Biochemist: The target is a DUF1722 domain-containing protein from Enterococcus: MNVFAKRQQEWASLKYLVLSKSQQDYRGIRTLFSDNGWDERKEQQFRAYLQHAWSQPITKGNALNAYQHVWGYFKRKATEEEKRKYEELSNDFTLEQDEILPFLKELTLKYQEQYLLNARLLFPKEEE

The starting design is a 63-residue minibinder: QLEPLNEAETAFAMRIREAYFEQGLETPDELSDLVRDSLKEANGGEVDEHLAERILQFLRKRV

A model of the two together, with the target as the first chain:
Amino acid sequence: MNVFAKRQQEWASLKYLVLSKSQQDYRGIRTLFSDNGWDERKEQQFRAYLQHAWSQPITKGNALNAYQHVWGYFKRKATEEEKRKYEELSNDFTLEQDEILPFLKELTLKYQEQYLLNARLLFPKEEE
Amino acid sequence: QLEPLNEAETAFAMRIREAYFEQGLETPDELSDLVRDSLKEANGGEVDEHLAERILQFLRKRV
């Protein structure tokens, strides 16, 4: 697997976690991947964007935005009950009582969304 | 996991990717809509949902 493909795979796993912390860094990284080239400059910029994003707290607004992106994977196939539940959970959402995350994890498994199974926002990796 | 795209399908998908970024689109919903709209335009108003899903499988990790 070439370097660009490895970085795309890494970005795919991180993008919604980055979005929950920093829309600016999310957009910056998207731009790095907008063409098919990868070099040392992009590598340094990618790491700098990630480092900045990791220093940011998750905010309610950014978390809701990231969840809305993930919800987009299910909107066409979700039942009316699931759509209603997402709306209710979104209206009641707080960072201290996050009922959206477990619901989106449940939908990911139910609908077998392979891409989202590797998303660190939904399925975080333990350090160590 | 769906069957990989052939060479012509891949080229079509990559043009959709280019349009996605050129239009400033950011969400999975917008990507899904763009894929389906592009297929509709190319195929005289019909959308092959299986092909759409195969294209989305290819693009989701490339946007």

How does it sit?

Structural biologist: Every complex here is modelled, so structures and binding outcomes are predictions, not measurements. The binder's first helix lies against target R30, F33 and S34. The following loop and second helix meet target H69 and Y73, flanked by salt bridges to R27 and K75. The third helix reaches target R76, E113 and Y115.

Biochemist: The first variant combines M14S and R17Q in helix 1, E26M in the loop and P28N in helix 2. M14 grazes target N36, R17 hydrogen-bonds to the target backbone at F33 and S34, E26 engages target Y26 and R27, and P28 rests on target H69 and Y73. Does binding survive?

Structural biologist: No, predicted binding is badly impaired, and no reliable pose emerges. Losing a salt bridge and proline's fit against aromatic rings could both hurt, but the changes can't be separated.

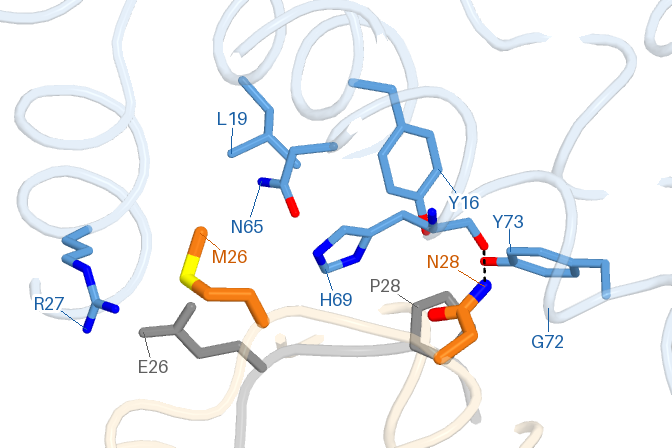
P28N and E26M near target R27, H69 and Y73, with old side chains gray, new ones orange and target residues blue. In every panel, a dashed line is a polar contact in that particular model; only those that persist from model to model count as bonds in the text.

Biochemist: R36 in helix 2 lies against target R76, despite their like charges. What does R36P do to predicted affinity?

Structural biologist: It falls steeply, leaving no trustworthy pose. Proline probably disrupts the helix, outweighing any relief from repulsion.

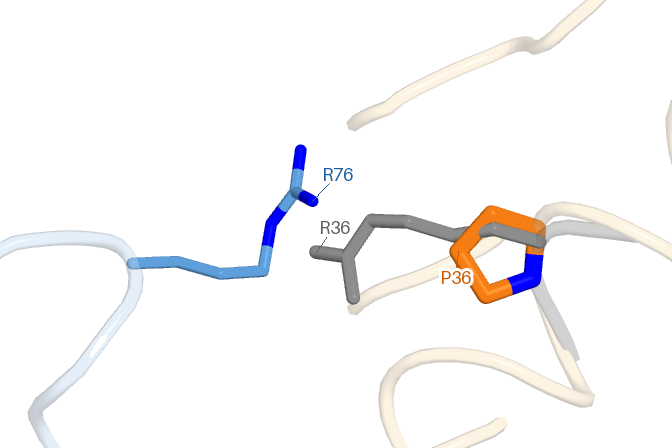
R36P beside target R76, with the variant laid onto the earlier design's pose.

Biochemist: In helix 3, R60 touches target Y73 and Y115 and pairs with E113, while R62 touches target Q8. True or false: R60I with R62Q would favor binding.

Structural biologist: False; predicted binding weakens. The placement is uncertain, so I can only suspect that the arginines' contacts go unreplaced.

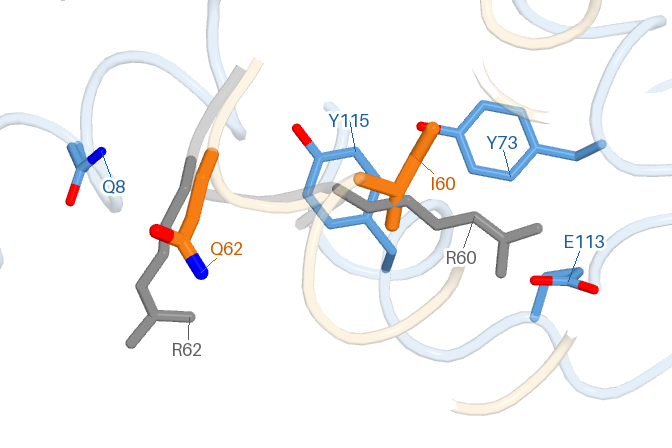
R60I and R62Q with target Q8, Y73, E113 and Y115.

Biochemist: Does R17M alone, replacing the arginine that bonds to the backbone of target F33 and S34, leave binding intact?

Structural biologist: Yes, and predicted binding improves greatly, making this the incumbent. M17 nestles against target S34. Binder E26 trades its bond to target Y26 for one to Q23, R60 gains a backbone bond to target K15, and K61 moves from target Y115 to Q8, which binder R62 leaves. The benefit may come from this wider resettling.

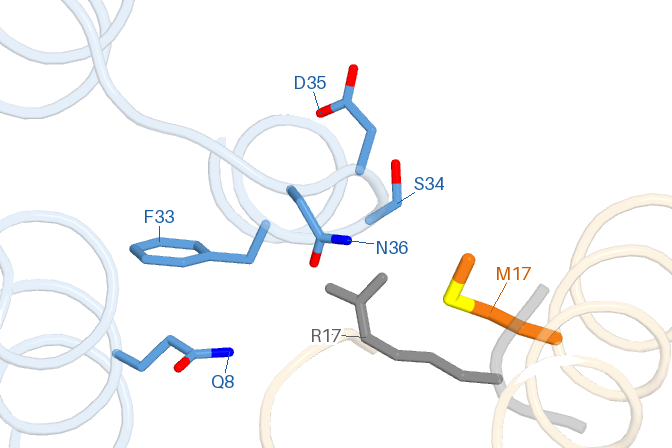
R17M with target F33, S34 and N36.

Biochemist: Loop residue L25 makes a backbone hydrogen bond to target R30, and R60 engages target K15, Y73, E113 and Y115. How does predicted affinity respond to L25M with R60H?

Structural biologist: It falls. The backbone bonds and ring contacts persist, and packing appears at target F4 and G72, but histidine loses the salt bridge to target E113. Leaving that acid without a replacement partner may contribute, as may L25M.

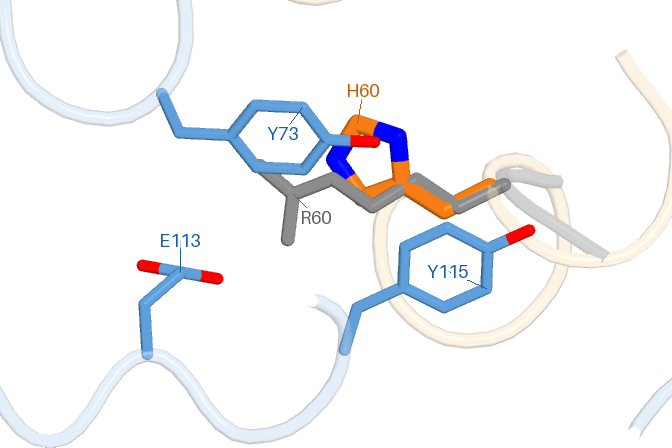
R60H with target Y73, E113 and Y115.

Biochemist: R60K alters that same arginine, and K61P replaces its neighbor, which touches target Q8. True or false: together they would favor binding.

Structural biologist: False; they strongly disfavor it in the prediction, with no dependable pose. Proline may distort the end of helix 3, though lysine could also be a poor substitute.

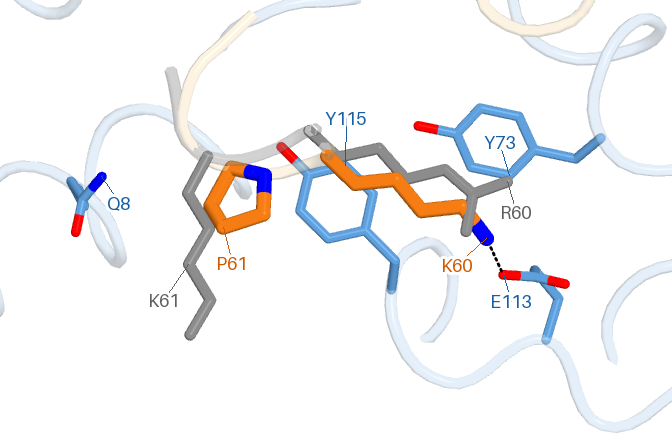
R60K and K61P with target Q8, Y73, E113 and Y115.

Biochemist: Next come Q1E, F21Y, K61R and R62Q. Terminal Q1 brushes target Q114, F21 in helix 1 covers target R30 and S34, K61 meets target Q8, and R62 now contacts target F33 and N36. Is binding preserved?

Structural biologist: No, it is predicted to suffer severely. Without a credible pose, contacts can't tell us which change is responsible.

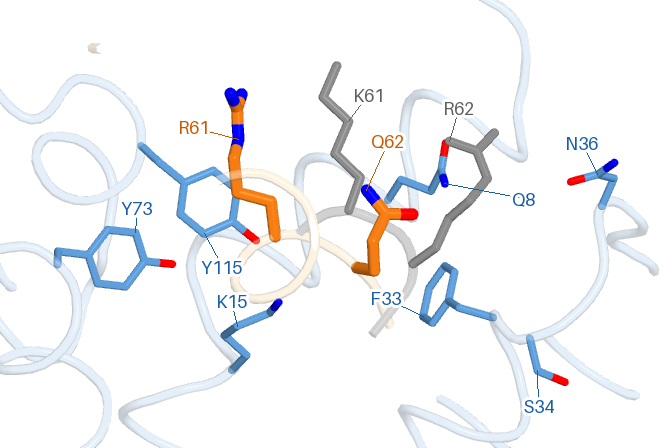
R62Q and K61R with target Q8, F33, N36 and Y115.

Biochemist: Describe the predicted effect of pairing F21Y, over target R30 and S34, with V63E, where the terminal valine skims target K15, Y26 and R30.

Structural biologist: Predicted affinity drops sharply, and the placement is again unresolved. Both variants containing F21Y fare badly, so its added hydroxyl may fit poorly, but neither isolates it.

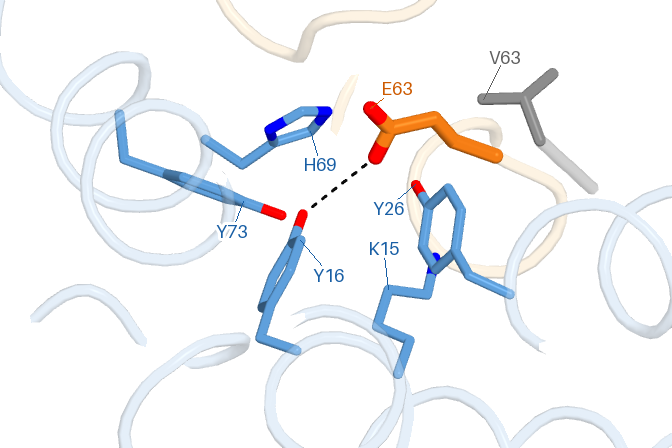
V63E near target K15, Y16 and Y26.

Biochemist: M17 leans on target S34, and R36 on target R76. True or false: M17G with R36S would beat the incumbent.

Structural biologist: False; computed binding is far weaker, with no convincing pose. Such small residues probably sacrifice packing, and glycine may loosen helix 1.

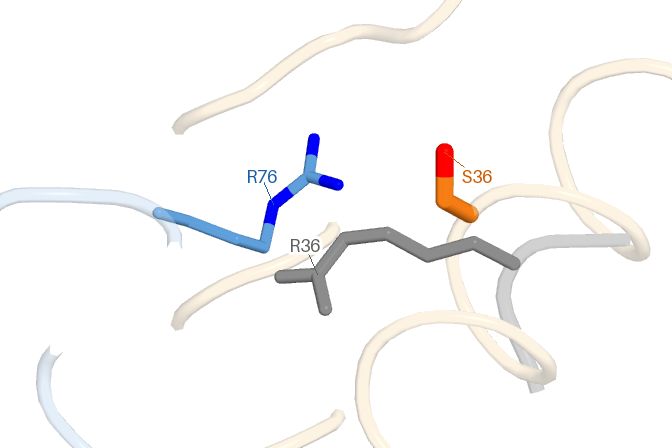
R36S beside target R76.

Biochemist: R60 still bridges to target E113 and lies on Y73 and Y115, while K61 touches target Q8. Do R60Y and K61Y leave binding intact?

Structural biologist: Yes, and they improve predicted binding, so both join M17 in the incumbent. Y60 keeps the ring contacts and backbone bonds, while Y61 spreads across target Q8, Q9, A12 and Y115. Target E113 loses its salt bridge but gains a hydrogen bond from binder Q57, although binder E53 brings a like charge close. Binder E26 swaps target Q23 for a salt bridge with R30. Broader aromatic packing plausibly explains the gain.

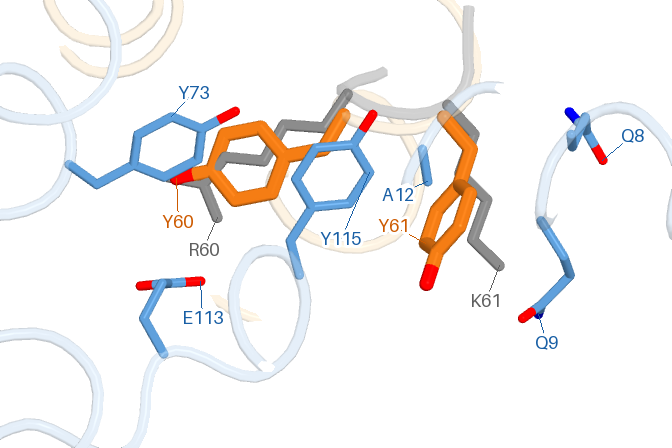
R60Y and K61Y with target Q8, Q9, A12, Y73 and Y115.

Biochemist: R62 hydrogen-bonds to target N36. What happens to predicted affinity with R62Q alone?

Structural biologist: It falls a long way. Q62 bonds to target Q8 instead, and Y61 loses its hold on target Q8 and Q9. Arginine's reach may help position the end of the helix.

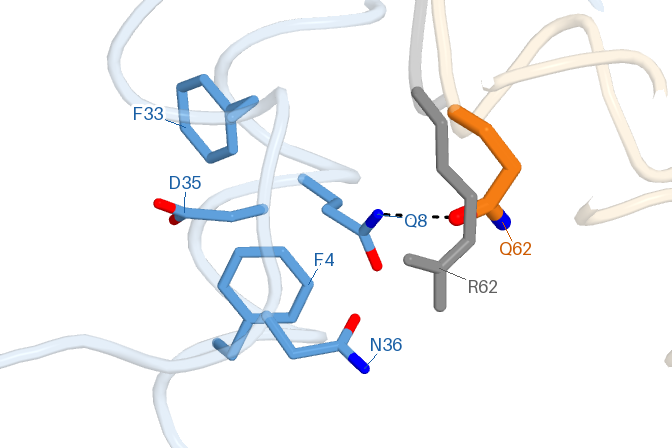
R62Q with target Q8, F33 and N36.

Biochemist: Y61 spans target Q8, Q9, A12 and Y115. True or false: Y61R would favor binding.

Structural biologist: False; predicted binding is much poorer. R61 retains only target Y115, and R62 loses target N36. A flexible, charged side chain seems less suited to lying against the target helix carrying A12.

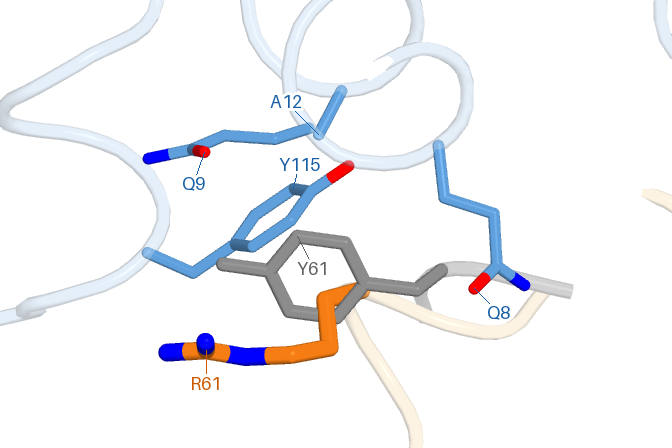
Y61R with target Q8, Q9, A12 and Y115.

Biochemist: In helix 3, Q57 bonds to target E113, and Y60 sits against target Y73 and Y115. Does binding withstand Q57K with Y60M?

Structural biologist: No, modelled binding is greatly impaired. M60 keeps the tyrosine's contacts, but K57 scarcely reaches target E113 despite its opposite charge, and E26 loses its bridge to target R30. Either the lost polar contacts or the missing tyrosine could matter.

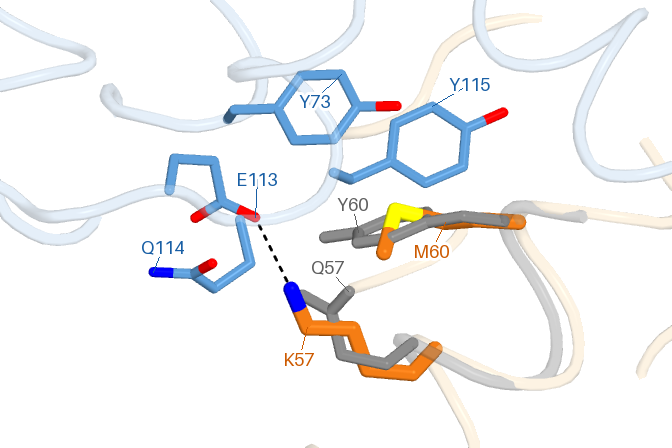
Y60M and Q57K with target Y73, E113 and Y115.

Biochemist: Y60F removes only the hydroxyl from the ring against target Y73 and Y115. How does predicted affinity change?

Structural biologist: It falls sharply. F60 keeps that packing and the backbone bonds to target K15 and Y115. The hydroxyl appears important, but the contacts don't explain why.

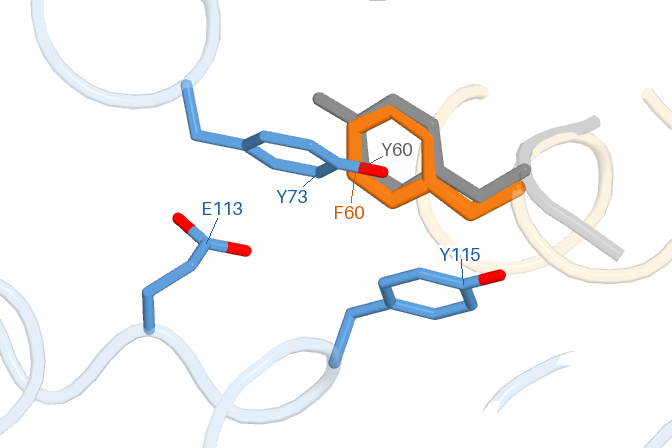
Y60F with target Y73, E113 and Y115.

Biochemist: Consider M17R and E18S in helix 1, with D33N and R36M in helix 2. M17 touches target S34 and R36 touches target R76, while E18 and D33 have no lasting target contact. True or false: this would favor binding.

Structural biologist: True, as predicted, and this variant becomes the incumbent. R17 bonds to the backbone of target S34, and M36 stays against target R76. P28 adds target G72, although E26 loses its bridge to target R30 and Y61 leaves target Q8 and Q9. Removing repulsion while keeping packing at binder position 36 is a plausible reason, but no change is isolated. Methionine wins the earlier direct comparison at position 17, so restoring arginine needn't be what helps.

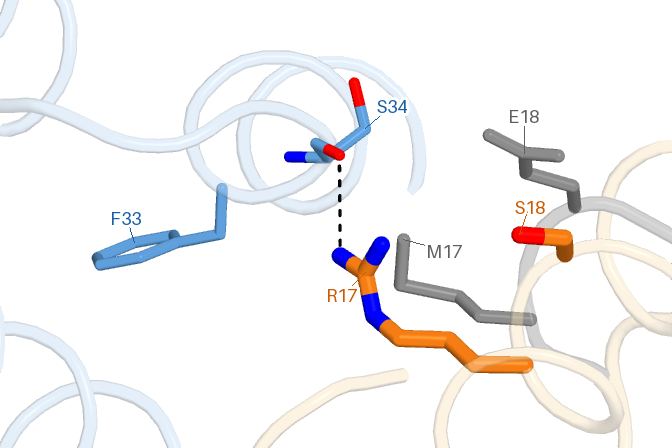
M17R and E18S with target F33 and S34.

Biochemist: M36 rests on target R76, and Y61 on target A12 and Y115. Do M36Y and Y61I leave binding intact?

Structural biologist: Yes, predicted binding is essentially untouched, and the incumbent stays. Y36 still meets target R76, which gains a hydrogen bond from binder N33 but loses its bridge to binder E49. I61 contacts target Q8, Q9 and Y115. Both positions may accept other bulky, uncharged residues, unless opposing effects cancel.

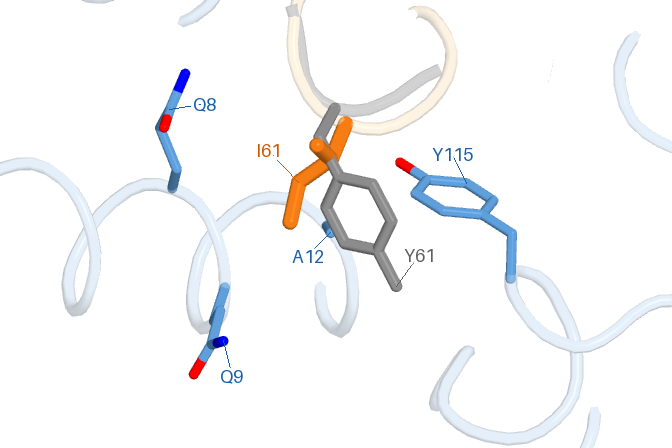
Y61I with target Q8, Q9, A12 and Y115.

Biochemist: Which design is best overall?

Structural biologist: The one carrying E18S, D33N, R36M, R60Y and K61Y, with R17 restored. It is predicted to bind far better than the start, with a confidently modelled interface: QLEPLNEAETAFAMRIRSAYFEQGLETPDELSNLVMDSLKEANGGEVDEHLAERILQFLYYRV

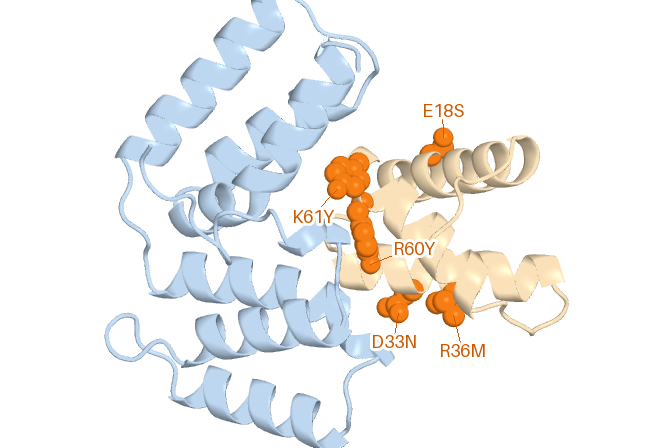
The final complex, with the target pale blue, the binder pale orange and side chains that differ from the start as orange spheres.

Biochemist: What does this target want from a binder?

Structural biologist: The predictions favor packing around the target's aromatic residues, bordered by complementary charges. Binder T27 and P28 cover target H69, with P28 also on G72 and Y73, while F21 lies on target R30. Binder E26, D29 and E49 pair with target R27, K75 and R76 respectively, and Q57 bonds to target E113.

On the binder, they favor tyrosine at 60 against target Y73 and Y115, and bulky, uncharged side chains at 61 and probably at 36, facing target R76. Position 17 can meet target S34 with methionine or arginine, methionine doing better in isolation. Arginine is worth keeping at 62, although it isn't among the final model's main contacts.

They argue against phenylalanine at 60, arginine at 61 and glutamine at 62. They also discourage new prolines within helices and, less certainly, tyrosine at 21 or very small residues at 17 and 36.